Scientist: An arginine lies among the strand residues at this site on the CRISPR-associated endoribonuclease Cas2, offering both a positive charge and a long stalk to pack against.

The target sequence is: MFCLVCFDIVDDKVRYKAAKVLKGYGYRVQKSVFECPELTEKQYLKLKDRLENLIDATEDSVRYYRQCRACLGEFEFSGIGEAPSADEYGIL

The starting 83-residue minibinder is: MSEAERERRRLIREAEEMLEFMRRAYEESGVDSPYLRHDISDAELVLEEMRRKSRRGRSVDWAFAIAFALYHLFQLHLKAALS

The two are predicted to dock like this:
């Protein structure tokens, strides 16, 4: 699957570590955006788990845009973020 | 005007340019695609959020990252629709 990962991480050290994690899955396309062009579902779930264990859920945000028919215009998040209704969450 | 305010205005202008590109490219493509329309609609909502945050003196960096991601997705969707 194709995935874009946007992030807003307050602490500089945490942000640097998050970028290092993301470099294992894809490459930076903008200051706060990584492109992960070919993730398996297991790789995607592992990436989310690693970022969730790094960030502060009370002040940080990560948003995952996956390219699939059910996921277009939708996203998943870690930390503070806007999410679609539960009925609009795509099946991974 | 502060450095932070100038930077916020620059990022908003950049997002406006990306949205204008998306609208024009969609119009010129002749393609009827719900994916492209959704990307444009989402970008419009994000730009409005950037404007609200800027009027309140708040950071627009997060909203700009989202705007850039939608612009990137739009380009991929347009390429797929034309292939």
């Amino acid at each position: 699957m194709f995935c874009l990962v946007c992030f807003d991480i307050v602490d500089d050290k945490v942000r640097y570590k998050a970028a290092k994690v993301l470099k294992g899955y894809g490459y930076r396309v903008q200051k706060s955006v990584f492109e992960c062009p070919e993730l398996t579902e297991k790789q995607y779930l592992k990436l989310k788990d690693r970022l969730e264990n790094l960030i502060d859920a009370t002040e940080d945000s990560v948003r995952y845009y996956r390219q699939c028919r059910a996921c277009l215009g939708e996203f998943e998040f870690s930390g503070i973020g806007e999410a679609p209704s539960a009925d609009e969450y795509g099946i991974l | 005007m502060s450095e932070a305010e100038r930077e916020r205005r620059r990022l908003i202008r950049e997002a406006e340019e990306m949205l204008e590109f998306m609208r024009r490219a969609y119009e010129e493509s002749g393609v009827d695609s719900p994916y492209l329309r959704h990307d444009i609609s989402d970008a419009e909502l994000v730009l409005e959020e950037m404007r609200r945050k800027s009027r309140r003196g708040r950071s627009v960096d997060w909203a700009f990252a989202i705007a850039f991601a939608l612009y990137h997705l739009f380009q991929l969707h347009l390429k797929a629709a034309l292939s």

How do they meet?

Colleague: The structures and binding outcomes all come from a computer model's assessment of predicted interfaces, and none is measured. That arginine, target Arg63, meets binder Trp62 and Ile66. Both belong to helix 3, which lies across the target's strands, while Tyr35 of helix 2 reaches Leu72 in a target loop.

Scientist: What does the binder change H72L do in helix 3?

Colleague: It is predicted to weaken binding greatly. Binder His72 rests against target Leu4 and hydrogen-bonds to target Glu35. Leucine cannot make that bond, a possible cost here, but the variant has no reliable pose to inspect.

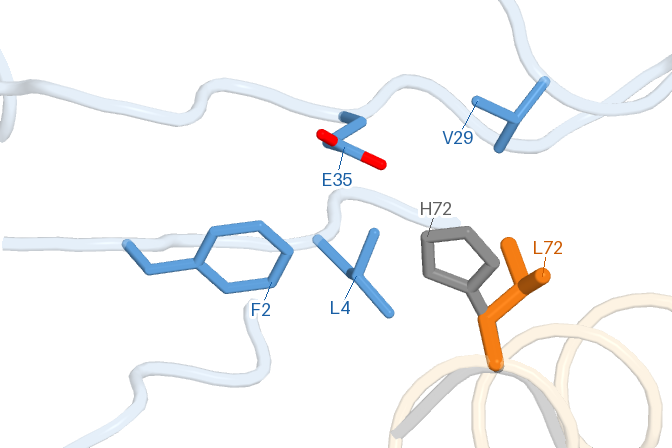
H72L is laid onto the earlier pose, with the old side chain gray, the new one orange, and target Phe2, Leu4, Val29 and Glu35 blue. These views use one predicted model apiece and draw its polar contacts as dashes; the description keeps to bonds found in a majority of the models.

Scientist: And A65Y, in the same helix?

Colleague: That variant is predicted to bind far worse. Binder Ala65 just grazes target Cys6, Gln30, Ser32 and Val33, so there is probably too little room for an aromatic ring.

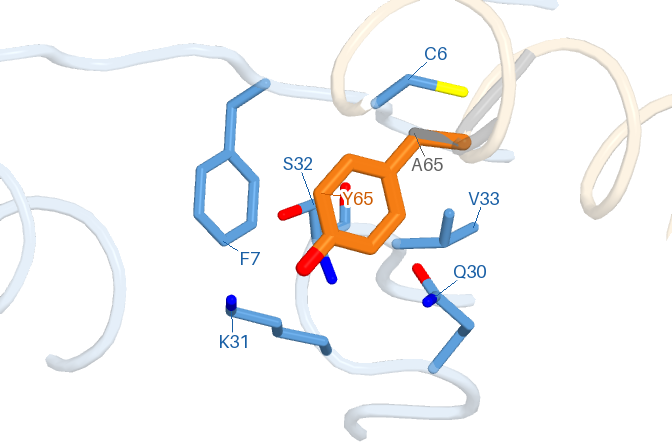
A65Y is overlaid on the earlier pose near target Cys6, Gln30, Ser32 and Val33.

Scientist: Suppose A69V accompanies H72L?

Colleague: The pair is predicted to weaken binding sharply. Binder Ala69 sits against target Tyr65, where branched valine might crowd. But H72L alone already does badly, so valine's share is unknown.

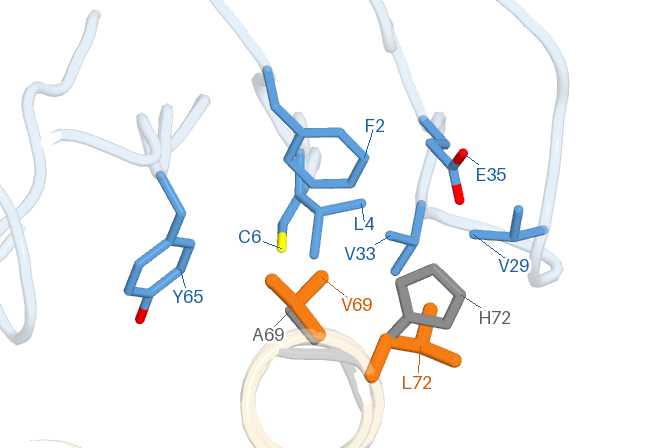
A69V and H72L are overlaid on the earlier pose near target Leu4, Glu35 and Tyr65.

Scientist: What about D42F in helix 2 with H77N in helix 3?

Colleague: This design is predicted to bind worse. Binder Asp42 only brushes target Gly73, while binder His77 leans on target Leu72. The smaller asparagine may lose that packing, though the trial cannot separate the changes.

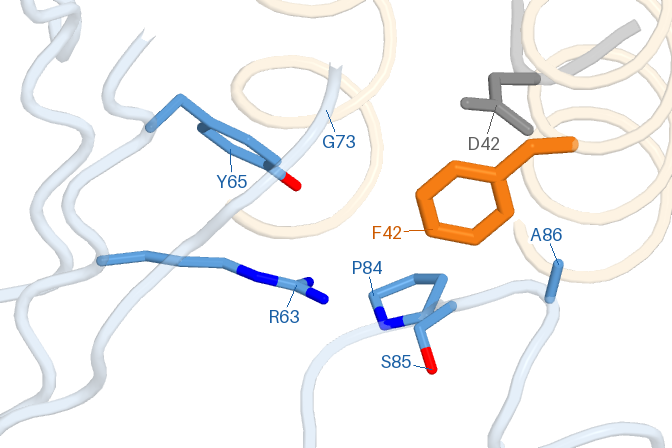
D42F appears with target Arg63, Tyr65 and Gly73.

Scientist: How does A69G fare?

Colleague: It is predicted to bind much worse. Glycine removes the methyl group that meets target Tyr65 and also tends to loosen helices. Either effect could matter.

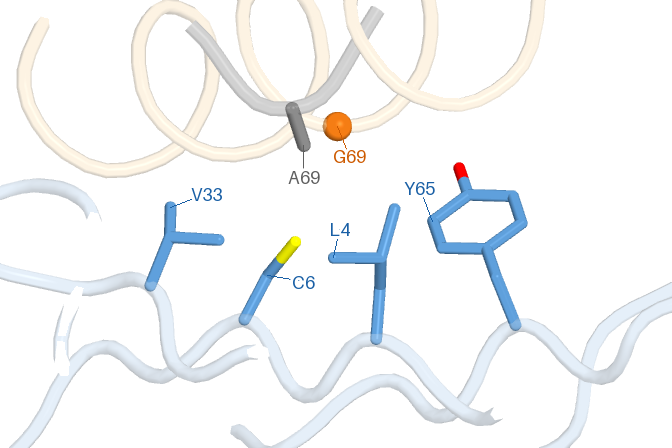
A69G is shown beside target Leu4, Cys6, Val33 and Tyr65.

Scientist: And D42N together with A65I?

Colleague: Together they are predicted to weaken binding. Asparagine removes a charge near target Gly73, and isoleucine adds bulk near target Cys6 and Val33. Crowding would fit the A65Y result, but neither change is isolated.

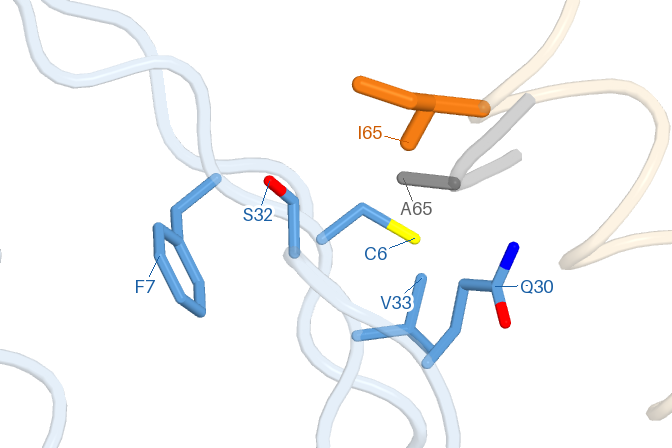
A65I appears among target Cys6, Gln30, Ser32 and Val33.

Scientist: What happens with E28R and W62L?

Colleague: The variant is predicted to bind worse. Binder Glu28, in helix 1, has no lasting target contact, whereas Trp62 spreads over target Cys6, Phe7, Asp8, Ser61, Val62 and Arg63. Losing that broad ring is the likelier cause, although unproven.

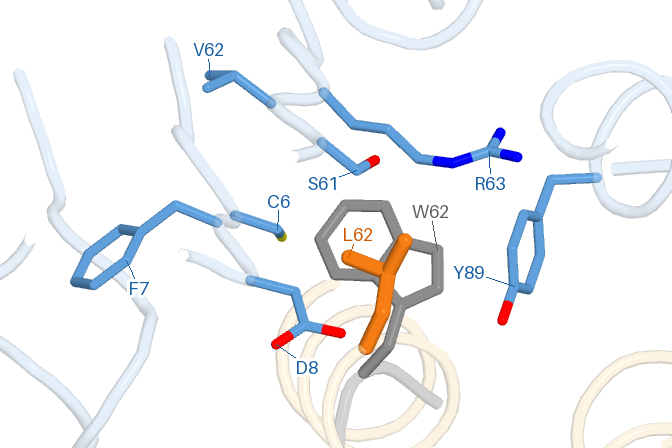
W62L is shown with target Cys6, Phe7, Asp8 and Arg63.

Scientist: What does A65K do?

Colleague: Lysine is predicted to weaken binding. Though flexible, it brings length and charge to the space alanine occupies near target Cys6 and Val33. Poor fit is an inference, since its placement is uncertain.

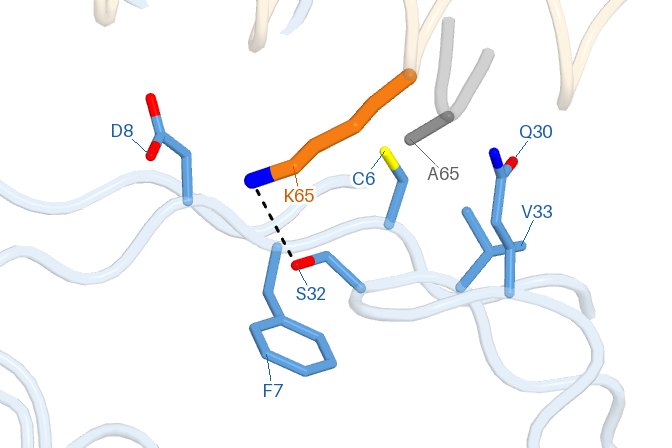
A65K appears near target Cys6, Asp8, Gln30 and Val33.

Scientist: And I66D, next door?

Colleague: It is predicted to bind far worse. Binder Ile66 lies against target Arg63. Aspartate could in principle pair with that charge, but the result suggests that nonpolar packing along the arginine matters more.

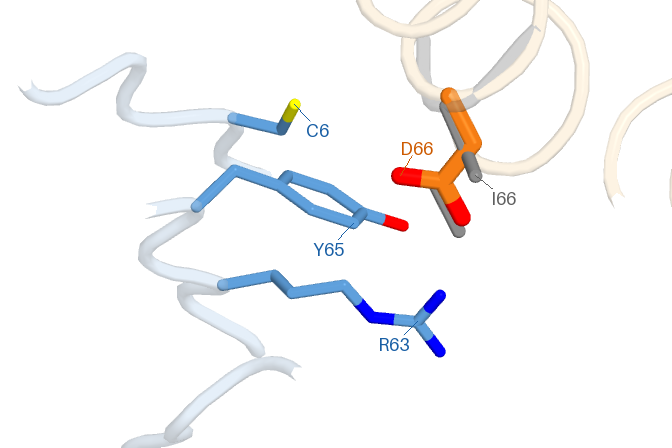
I66D is overlaid on the earlier pose beside target Cys6, Arg63 and Tyr65.

Scientist: How about D61E with L73W, both in helix 3?

Colleague: These changes are predicted to weaken binding. Binder Asp61 skims target Lys31, and glutamate keeps its charge. Binder Leu73 nestles against target Leu4 and Tyr65, where tryptophan may be too large, though either change could be responsible.

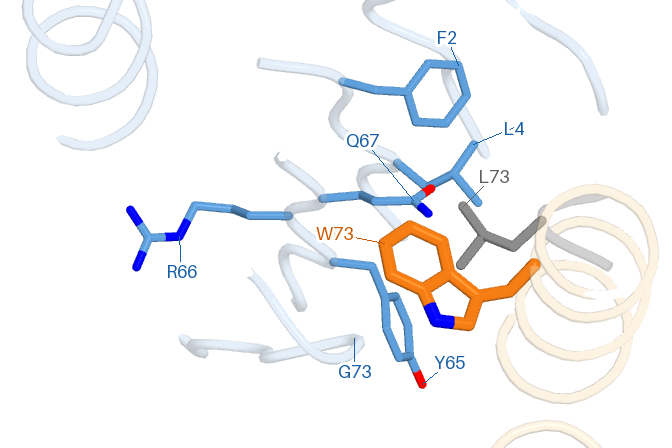
L73W is shown with target Phe2, Leu4, Tyr65 and Gln67.

Scientist: And D42Q with F68M?

Colleague: That combination is predicted to bind much worse. Binder Phe68, in helix 3, covers target Val29, Gln30 and Val33, and flexible methionine may replace its flat ring poorly. A contribution from glutamine near target Gly73 cannot be excluded.

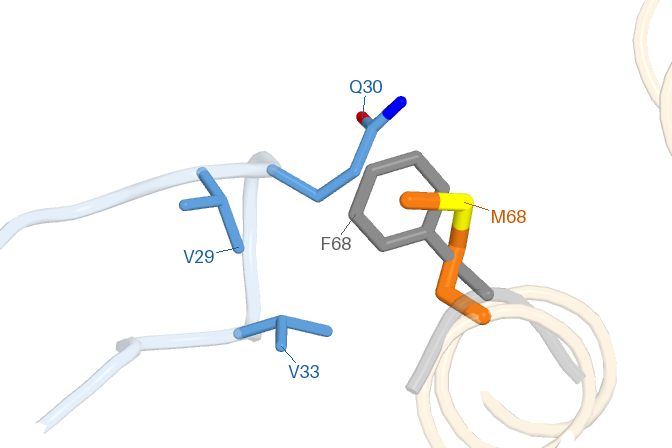
F68M appears beside target Val29, Gln30 and Val33.

Scientist: What does V46S do in helix 2?

Colleague: It is predicted to strengthen binding greatly, and this variant replaces the start as the best design so far. Neither valine nor serine keeps contact with the target, so the contacts do not explain the gain. The pose shifts, perhaps because the binder's helices settle differently.

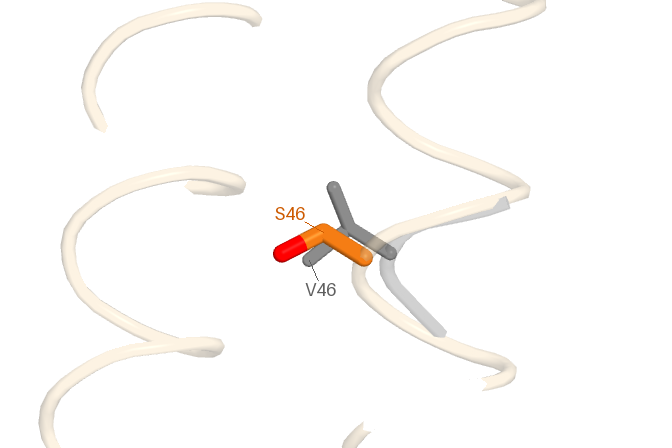
V46S is shown with no target residue close enough to draw.

Scientist: With Ser46 carried forward, what about W62Y and F64Y?

Colleague: The pair is predicted to weaken binding. Binder Tyr62 keeps target Cys6, Phe7, Asp8 and Ser61 but loses Arg63, while Tyr64 meets target Gln30 as phenylalanine does. In the shifted pose, binder Ala65 gains target Ser32 and binder Phe68 loses target Val33. The smaller ring at 62 is a plausible but unisolated cause.

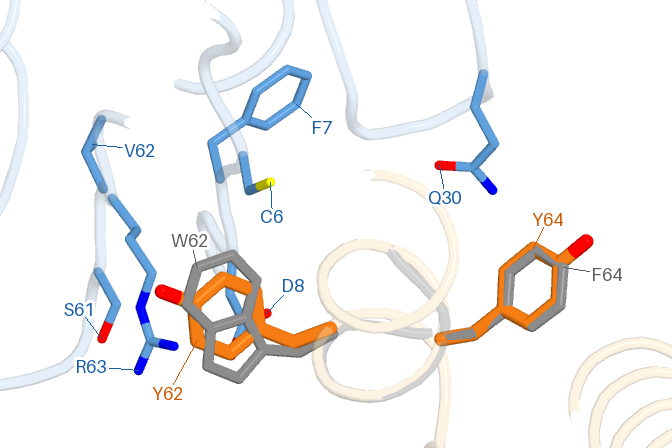
W62Y and F64Y appear near target Cys6, Gln30 and Arg63, with the old binder laid onto the new pose.

Scientist: And A65L?

Colleague: Leucine there is predicted to bind far worse. No dependable pose emerges, but every larger replacement tried for binder Ala65 accompanies a loss, suggesting tight space beside target Cys6 and Ser32.

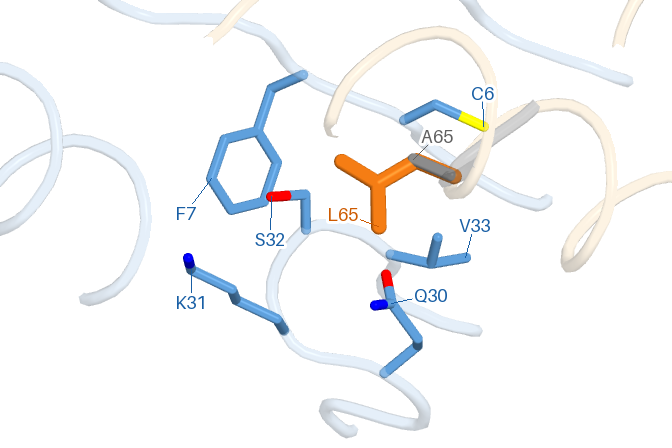
A65L is overlaid on the earlier pose near target Cys6, Gln30, Ser32 and Val33.

Scientist: What does H72L do in the design carrying Ser46?

Colleague: Here it is predicted to bind better, and it joins the best design so far. Binder Leu72 keeps the packing against target Leu4 without the hydrogen bond to Glu35. The pose moves, and binder Phe68 loses target Val33. Since the same change hurts the start, Ser46 may allow an arrangement in which a nonpolar side chain suits this spot.

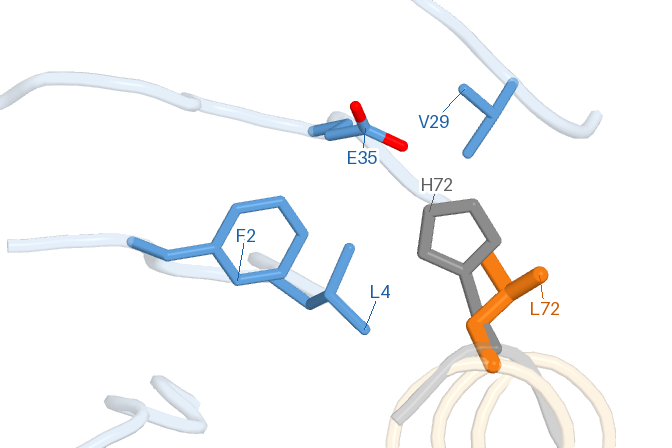
H72L appears with target Phe2, Leu4, Val29 and Glu35.

Scientist: Keeping both changes, how does S41A fare?

Colleague: It is predicted to bind about the same, so Ser41 stays. Neither side chain at this helix 2 position steadily touches the target, which fits the lack of effect.

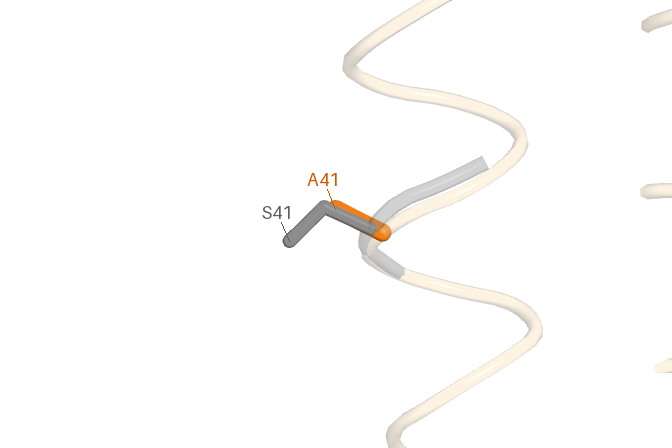
S41A is shown without any target residue near enough to draw.

Scientist: And D42E with L45R, also in helix 2?

Colleague: Together they are predicted to strengthen binding, and both enter the best design so far. Neither position holds a target contact before or after, although binder Phe68 regains target Val33. The effect may be indirect, and neither change can take the credit alone.

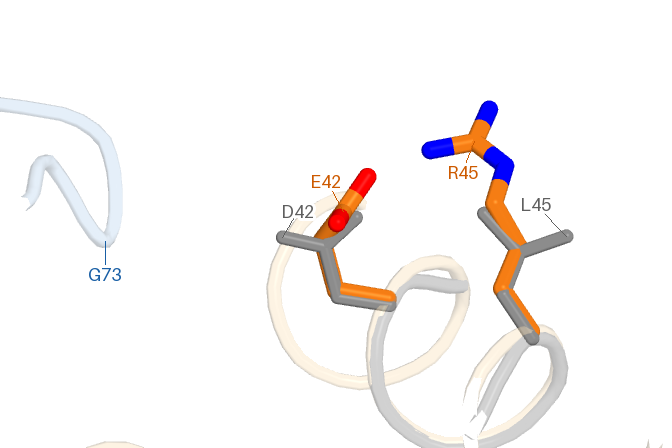
L45R and D42E appear with target Gly73.

Scientist: What does W62T do on that background?

Colleague: It is predicted to weaken binding severely. The variant cannot be placed reliably, but little threonine presumably cannot span the surface from target Cys6 to Arg63 that tryptophan covers.

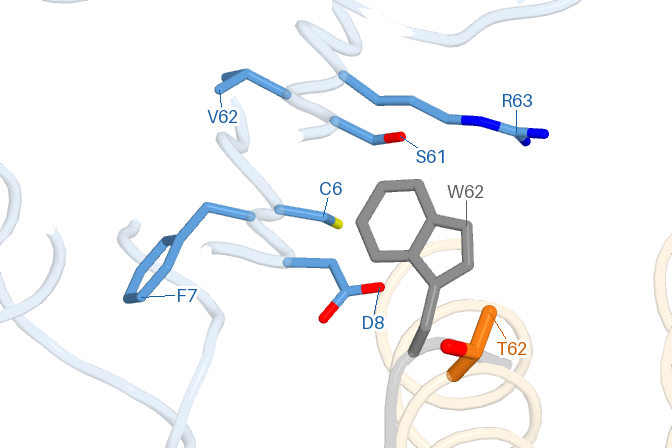
W62T is overlaid on the earlier pose near target Cys6, Phe7, Asp8 and Arg63.

Scientist: And I66T?

Colleague: That design is predicted to bind far worse. Threonine trades packing against target Arg63 for a hydrogen bond to it. As the pose shifts, binder Leu73 and His77 gain packing and a hydrogen bond, respectively, with target Gln67, while binder Tyr35 loses target Leu72. As with aspartate, polarity seems a poor substitute for isoleucine's nonpolar bulk.

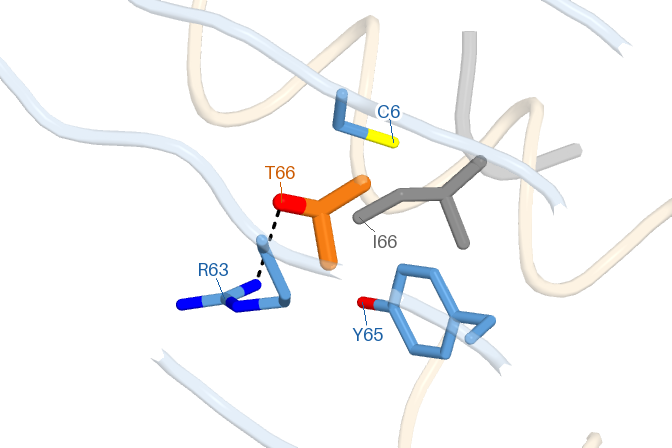
I66T is shown beside target Cys6, Arg63 and Tyr65.

Scientist: Which design is best overall?

Colleague: The one carrying D42E, L45R, V46S and H72L, which is predicted to bind far better than the start and has a confidently modelled interface.

Its sequence is: MSEAERERRRLIREAEEMLEFMRRAYEESGVDSPYLRHDISEAERSLEEMRRKSRRGRSVDWAFAIAFALYLLFQLHLKAALS

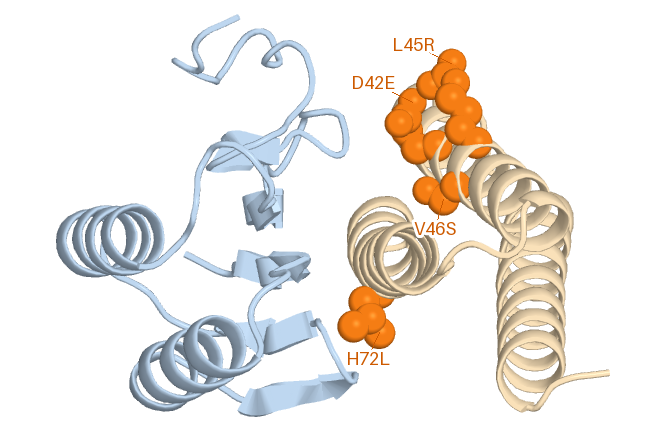
The whole final complex shows the target in pale blue, the binder in pale orange, and side chains differing from the start as orange spheres.

Scientist: So what does this target want from a binder?

Colleague: The predictions favor a largely nonpolar helix face across its strands. That means broad Trp62 over the target patch around Cys6 and Arg63, aliphatic Ile66 against that arginine, and aromatic Phe64 and Phe68 around target Gln30. Binder positions 65 and 69 do best as alanine, while binder Leu72, Leu73 and Leu76 together cover target Phe2, Leu4 and Tyr65. At the edges, binder Asp61 forms a salt bridge with target Lys31, and binder Tyr35 and His38 meet target Leu72.

On the binder, the predictions disfavor shrinking position 62, enlarging 65, making 66 polar or putting glycine at 69. They favor Ser46 and the Glu42 and Arg45 pair outside the direct contacts, and leucine at 72 only with Ser46 in place.